Exploring a minibinder's interface with TusB

The target is the sulfurtransferase complex subunit TusB from Gammaproteobacteria: MKLITLTKPLLDTTALSAICAPGDAILLRQDAVYLCLQPGLTLPVPVLALASDVQWRNIVPQTKVELIDDARWVELCASANQNLLWN

The starting design is an 86-residue minibinder: DNSDVQIIEFEFEDGVKLTLRFSADGKSAEISLTDISNMSEEDLRQLISLLKAIREVMKRRGVKVSEAVLRSQIKRAREELEKLQQ

The two are predicted to dock like this:
Amino acid sequence: MKLITLTKPLLDTTALSAICAPGDAILLRQDAVYLCLQPGLTLPVPVLALASDVQWRNIVPQTKVELIDDARWVELCASANQNLLWN
Amino acid sequence: DNSDVQIIEFEFEDGVKLTLRFSADGKSAEISLTDISNMSEEDLRQLISLLKAIREVMKRRGVKVSEAVLRSQIKRAREELEKLQQ
């Protein structure tokens, strides 16, 4: 399982989808959480967003995204076979 | 064998990195943190929360991490946050 982290709100969904495999997850951090405002955002794996980054920016998600806290973030990083920073 | 030691990097704005480097047997980990003096209030609050989460998760997983280092890094981050809140 890969954990693929985005930190920028710029997204090439074709390129990102090409590296996704079943069981992978995408984590939105920092300015990437602005992607939660795109109601048509569609990716082939679950999309997670760091709750603190969402709250700090006063974002109300407009798409399917699971909000996670820091303990879950640490657990995911420790459990993943690969941690990939996309950009 | 070409197995590498597990390394987790938590990256923040301005190139700040918190690194968790696991020992070869996975029973301990070292924490390192780059210079935090230019971090925003947002990132300092996230860093403090992350350091506390690392302590809790590593304890639950039975991974030894220096309590002295953790306390020191949390103290550093709190001091920087206090400077911004004056």
């Amino acid at each position: 399982m890969k954990l693929i982290t985005l930190t920028k709100p710029l997204l090439d969904t074709t390129a990102l989808s090409a590296i996704c495999a079943p069981g992978d997850a995408i984590l939105l951090r920092q300015d990437a959480v602005y992607l939660c405002l795109q109601p048509g955002l569609t990716l082939p794996v679950p999309v997670l967003a760091l709750a603190s980054d969402v709250q700090w920016r006063n974002i109300v998600p407009q798409t399917k995204v699971e909000l996670i806290d820091d303990a879950r973030w640490v657990e995911l990083c420790a459990s993943a076979n690969q941690n990939l920073l996309w950009n | 064998d070409n197995s590498d030691v597990q390394i987790i990097e938590f990256e923040f704005e301005d190139g700040v990195k918190l690194t968790l480097r696991f020992s070869a047997d996975g029973k301990s980990a070292e924490i390192s943190l780059t210079d935090i003096s230019n971090m925003s209030e947002e990132d300092l609050r996230q860093l403090i929360s992350l350091l506390k989460a690392i302590r809790e998760v590593m304890k639950r997983r039975g991974v030894k991490v220096s309590e002295a280092v953790l306390r020191s890094q949390i103290k550093r981050a709190r001091e920087e946050l206090e400077k911004l809140q004056q």

The site on TusB includes helical residues D70, A71, W73, V74, E75, C77, A78 and S79, a second helical patch at S52, D53, W56 and R57, and nearby R29, Q30 and L85. The binder meets it mainly with its first strand and first helix. All structures and binding outcomes here are computed predictions, not measurements. Each variant is compared with the working design, the best so far.

What does E42N do? The binder's helical E42 packs against and hydrogen-bonds to target W56, and forms a salt bridge with R57, but sits near the like-charged D53.

Prediction: The variant ranks about the same. Asparagine keeps the W56 contacts, and losing both the attraction and the repulsion may roughly cancel out.

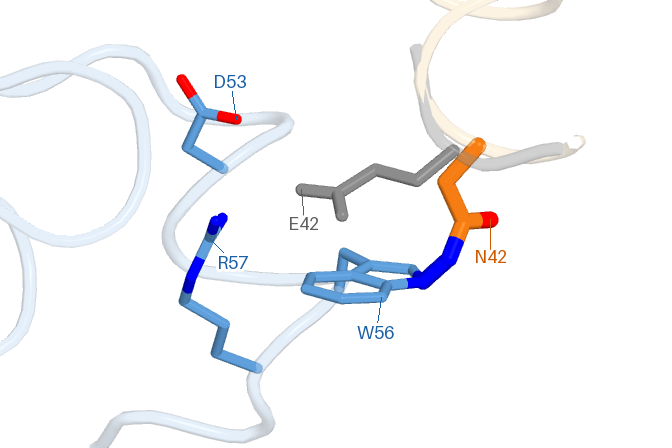
E42N beside target D53, W56 and R57, with the old side chain gray, the new one orange and target residues blue. In every panel, a dashed line is a polar contact in that particular model; the discussion ignores those that don't recur across predictions.

What about E42I, which swaps the same glutamate for a hydrophobic residue?

Prediction: Again the ranking holds level. Isoleucine only packs against target W56, suggesting that the hydrogen bond to that residue is dispensable.

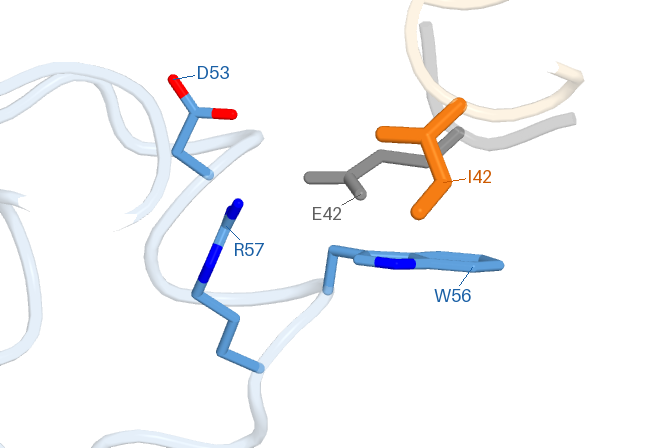
E42I with target D53, W56 and R57.

How does I8W fare? On the binder's first strand, I8 rests against target C77 and A78.

Prediction: It ranks far worse. Tryptophan also reaches target V74, but binder F10 loses that contact and binder Q6 loses its hydrogen bond to the target's A78 backbone. Despite new contacts elsewhere, the bulky ring probably displaces its neighbors.

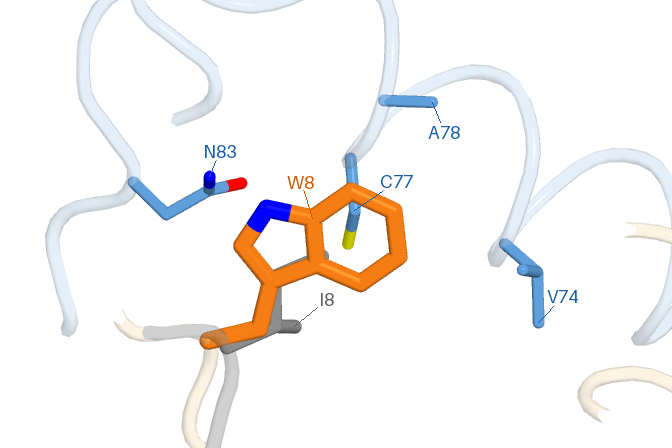
I8W with target V74, C77, A78 and N83.

What happens with L50Q/A53T? In the binder's first helix, L50 packs against target W73 and makes a backbone hydrogen bond to D70, while A53 lies against target D70 and A71.

Prediction: A far weaker binder is expected. The complex cannot be modelled with confidence, so there are no new contacts to read. A polar glutamine may suit W73 poorly, or threonine may crowd the helix.

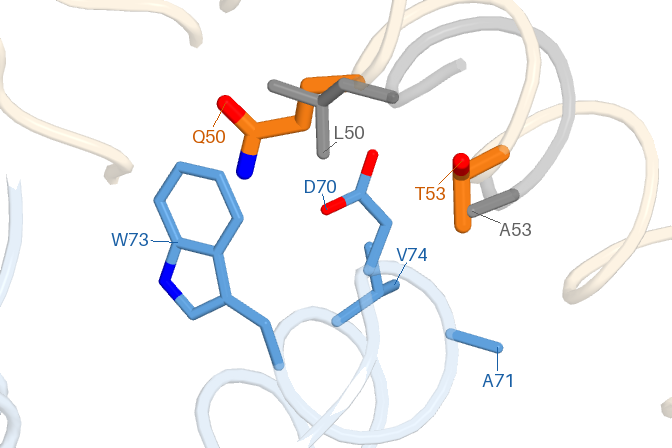
L50Q/A53T with target D70, A71, W73 and V74.

And L50M/R61K? This changes the same leucine along with binder R61, farther down the helix, which forms a salt bridge with target E75 and a hydrogen bond to S79.

Prediction: This pair ranks far worse. Methionine contacts target D70, W73 and V74, while lysine rests on A78 without either of arginine's polar links. Those lost links, or methionine's greater flexibility, could be responsible.

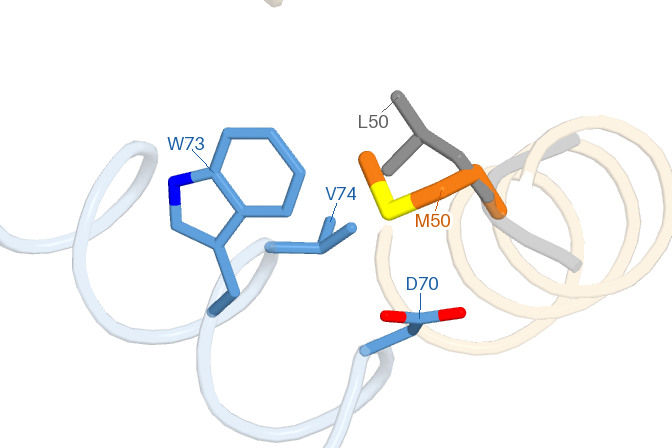
L50M with target D70, W73 and V74.

Does E13Y matter? The binder's strand residue E13 sits near target D31, another negative charge.

Prediction: The ranking hardly moves. Tyrosine removes the repulsion but only grazes target Q30, so this position seems peripheral.

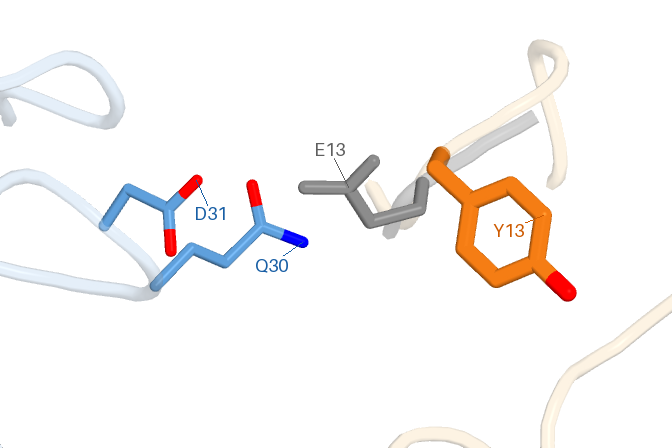
E13Y with target Q30 and D31.

What follows from R60E? This reverses the charge of a binder helix residue that forms a salt bridge with target E75.

Prediction: The variant is expected to bind about as well. Glutamate makes no lasting target contact, and binder R61 still pairs with E75, which may make the lost bridge redundant.

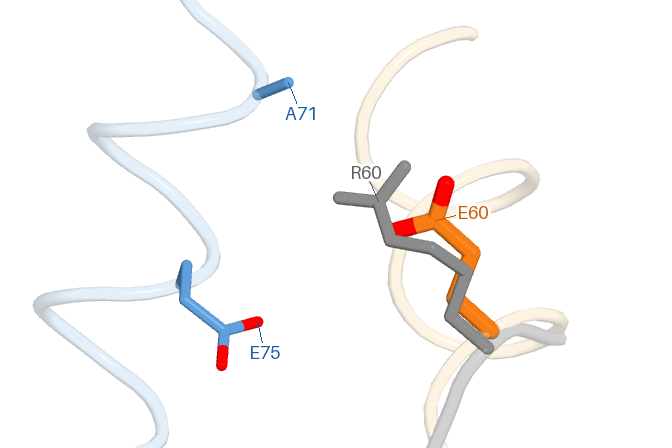
R60E with target A71 and E75.

Where does F12L land? The binder's F12, on the first strand, only brushes target R29 and Q30.

Prediction: It ranks worse. Leucine makes similarly faint contact, but binder Q46 loses its hydrogen bonds to target R29 and D53. The phenylalanine may help hold that part of the binder in position.

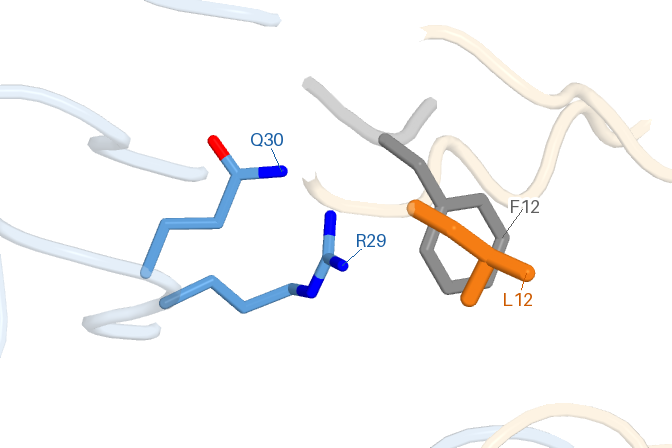
F12L with target R29 and Q30.

What is the effect of F10A/E41M? Binder F10 reaches from the strand to target W73, V74 and C77, and binder E41, in the first helix, leans on target W56.

Prediction: The result is expected to be a far weaker binder. Alanine retains only W73, and methionine has no stable target contact. Removing the ring from a hydrophobic patch is a plausible cause, though the changes are not separated.

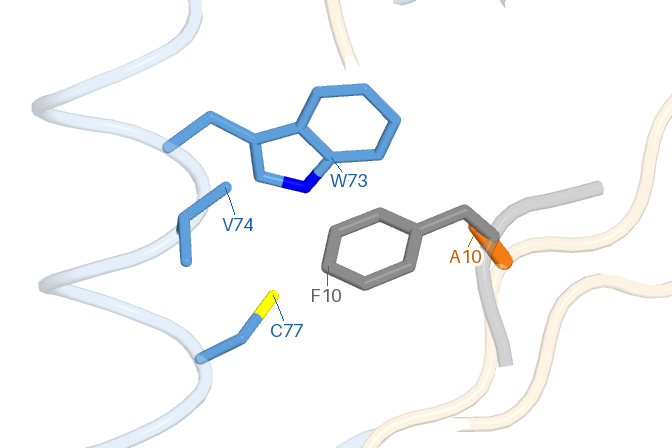
F10A with target W73, V74 and C77.

What does E42H bring? It replaces the binder glutamate that lies against target W56, between the attractive R57 and the repulsive D53.

Prediction: It ranks better and becomes the working design. Histidine still packs against W56 and now hydrogen-bonds to D53. Asparagine and isoleucine also remove the negative charge without a gain, so the new bond or the ring's fit is the likelier explanation.

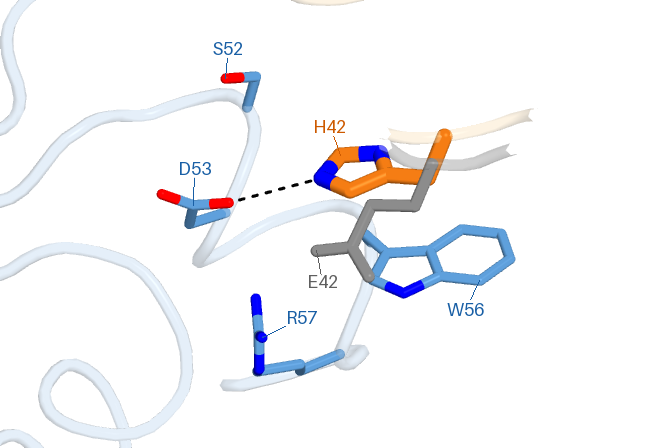
E42H with target S52, D53, W56 and R57.

How about E11H/E56L? Binder E11 makes a backbone hydrogen bond from the strand to target R29, and binder E56, in the first helix, just grazes target A71.

Prediction: A stronger binder is expected, and both changes join E42H in the working design. H11 keeps the R29 bond, adds a backbone bond to target Q30 and packs against L85, while binder Q46 regains a bond to R29 lost with E42H. L56 stays marginal. The contacts point toward H11, but neither change is tested alone.

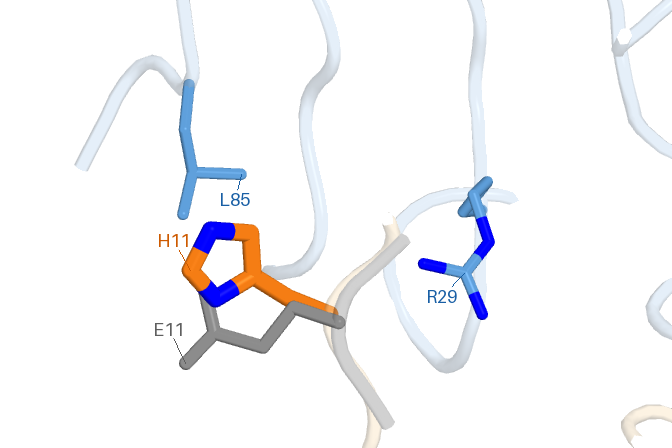
E11H with target R29 and L85.

Does Q6K shift the ranking? From a binder loop, Q6 hydrogen-bonds to the backbone of target A78.

Prediction: The two designs rank about level. Lysine bonds to the backbone of target C77, A78 and A80 and packs against A78. These extra bonds may be worth little at an edge where water can compete.

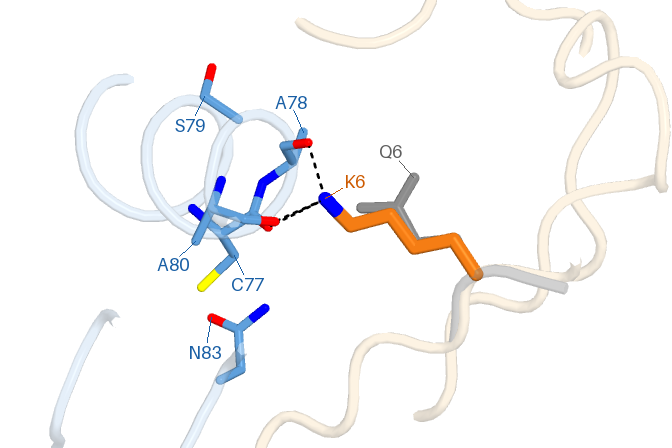
Q6K with target C77, A78, S79, A80 and N83.

What comes of A53Y? The small binder alanine faces target D70 and A71.

Prediction: This variant ranks worse. Tyrosine touches the same residues, but binder F10 loses target V74, binder V57 loses target A71, and binder Q6 loses its bond to A78. The large ring probably wedges the surfaces apart.

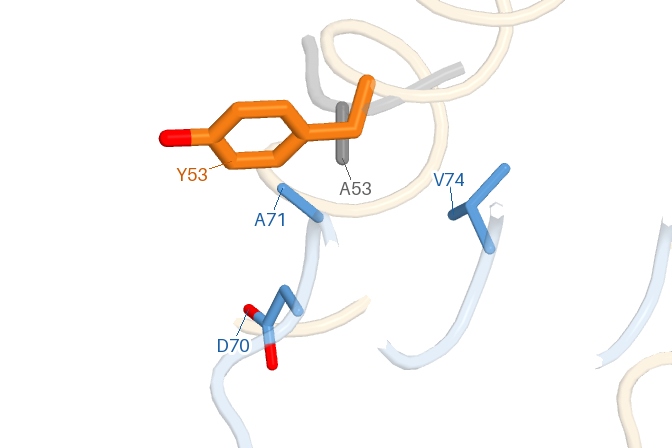
A53Y with target D70, A71 and V74.

How does F10I/L50K compare? Both binder residues pack against target W73, and F10 also covers V74 and C77.

Prediction: It ranks far worse. Isoleucine reaches only W73. Lysine keeps its W73 contact and forms a salt bridge with target D70, but approaches the positive R29, and binder H42 and Q46 lose their bonds to target D53. Reduced packing and an awkwardly placed charge could both contribute.

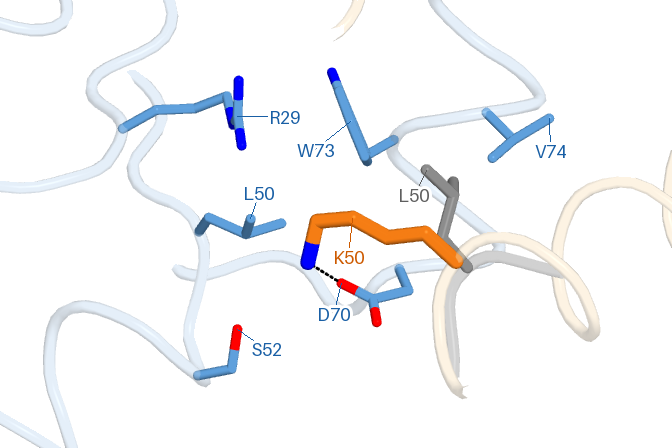
L50K with target R29, L50, S52, D70, W73 and V74.

What does D4N do? Binder D4 is a loop residue with no persistent target contact.

Prediction: Expected binding is essentially unchanged. Asparagine also stays clear of the target, so the charge here seems unimportant.

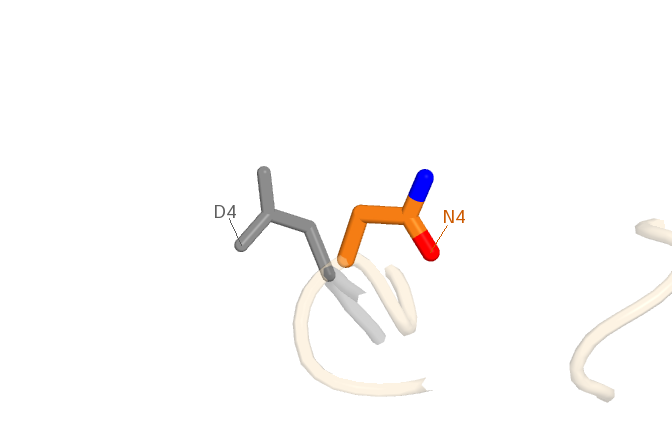
D4N, with no target residue near enough to be drawn.

And Q6K/A24P? Binder Q6 bonds to the backbone of target A78, while binder A24 sits in a loop off the interface.

Prediction: The pair ranks much like the working design. Lysine engages target A78 and the A80 backbone, and proline makes no lasting contact. As with Q6K alone, the added contacts bring no evident benefit.

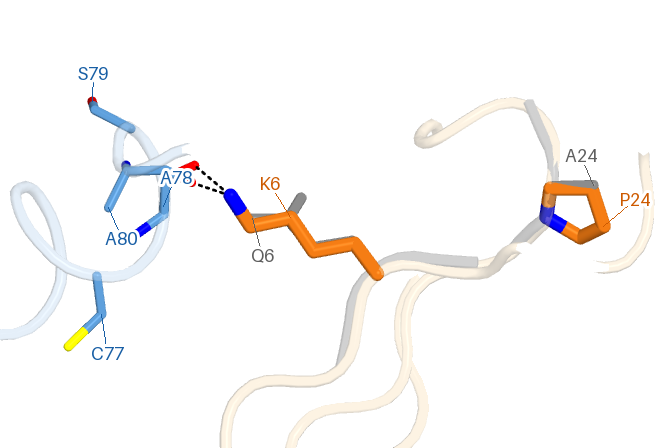
Q6K/A24P with target C77, A78, S79 and A80.

What happens with E13D/I74K? Binder E13 now only skims target Q30, and binder I74, in the second helix, has no regular target contact.

Prediction: There is no clear change in rank. Aspartate also skims Q30 and lysine stays off the interface, consistent with both positions being peripheral.

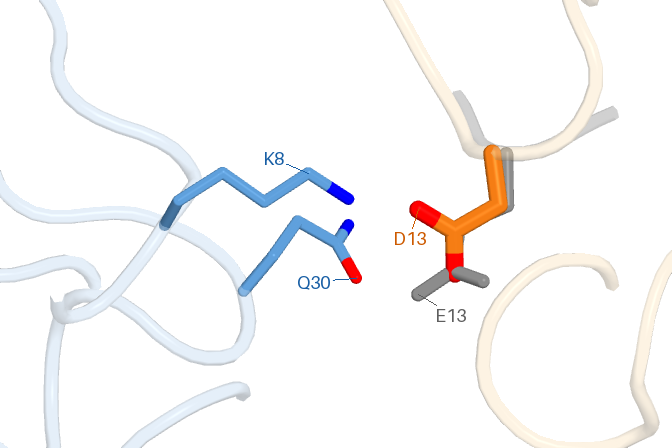
E13D with target K8 and Q30.

Where does I8F/V57A fall? Binder I8 lies against target C77 and A78, and the binder's helical V57 fits against target A71, V74 and E75.

Prediction: It is expected to be a much weaker binder. Phenylalanine keeps isoleucine's partners, but alanine holds only V74. Binder Q6 loses its A78 bond, as it does with I8W. Crowding at position 8, thinner packing at 57, or both may be to blame.

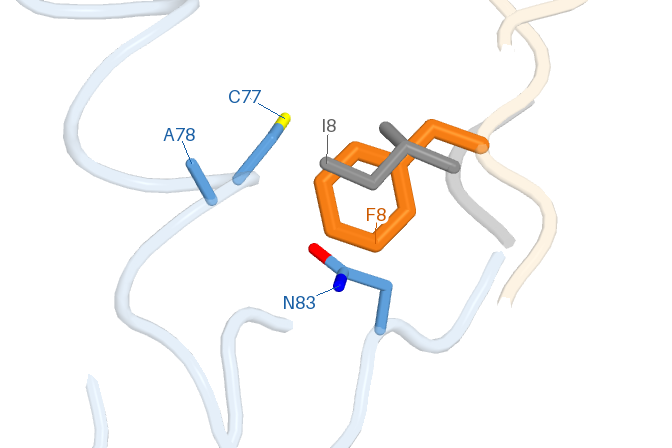
I8F with target C77, A78 and N83.

What is the result of E13R/A53L? Binder E13 lies at the fringe near target Q30, and binder A53 sits against target D70 and A71.

Prediction: The variant ranks worse. Arginine forms a salt bridge with target D31 but nears the positive R57. Leucine adds target V74, while binder F10 loses it and binder Q6 and I8 lose target A78. The resemblance to A53Y suggests crowding, though arginine may share the blame.

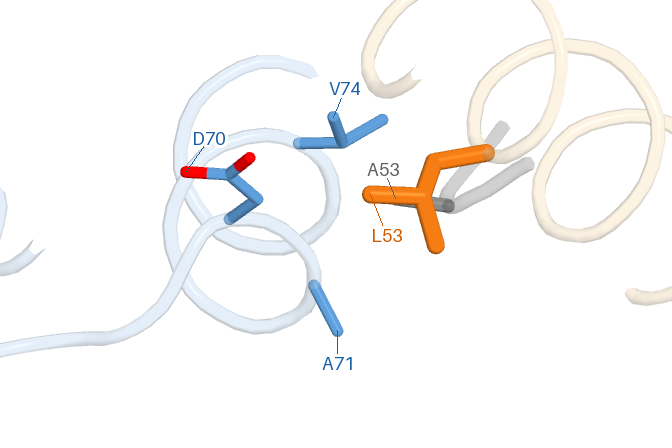
A53L with target D70, A71 and V74.

The best design overall carries E11H/E42H/E56L, ranks better than the start and has a confidently predicted interface: DNSDVQIIEFHFEDGVKLTLRFSADGKSAEISLTDISNMSEHDLRQLISLLKAIRLVMKRRGVKVSEAVLRSQIKRAREELEKLQQ

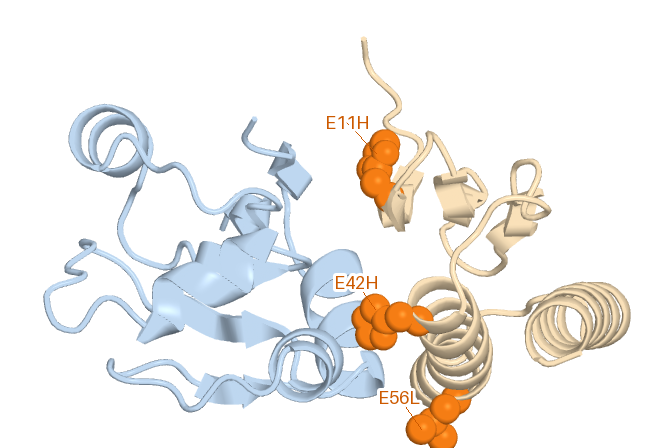
The final complex, with the target pale blue, the binder pale orange and side chains that differ from the start as orange spheres.

The predictions favor a closely fitted hydrophobic center over the target's W73, V74, C77 and A78. On the binder, that means isoleucine at 8, phenylalanine at 10, leucine at 50, isoleucine at 54 and valine at 57, with a small alanine at 53 and F12 as a likely support. The evidence for 10, 50 and 57 comes from paired changes, and 54 is never varied.

Around that center, they favor binder H42 against target W56 and D53, and binder H11, introduced together with L56, beside target R29, Q30 and L85. The best design also keeps hydrogen bonds from binder Q46 to target R29, S52 and D53 and from binder S49 to target D70, plus the salt bridge between binder R61 and target E75. Binder positions 4, 6, 13, 24, 60 and 74 look more forgiving. The predictions argue against bulky residues at binder positions 8 and 53, smaller ones at 10, 12 and 57, and polar or charged ones at 50, since added contacts do not appear to make up for a disturbed central fit.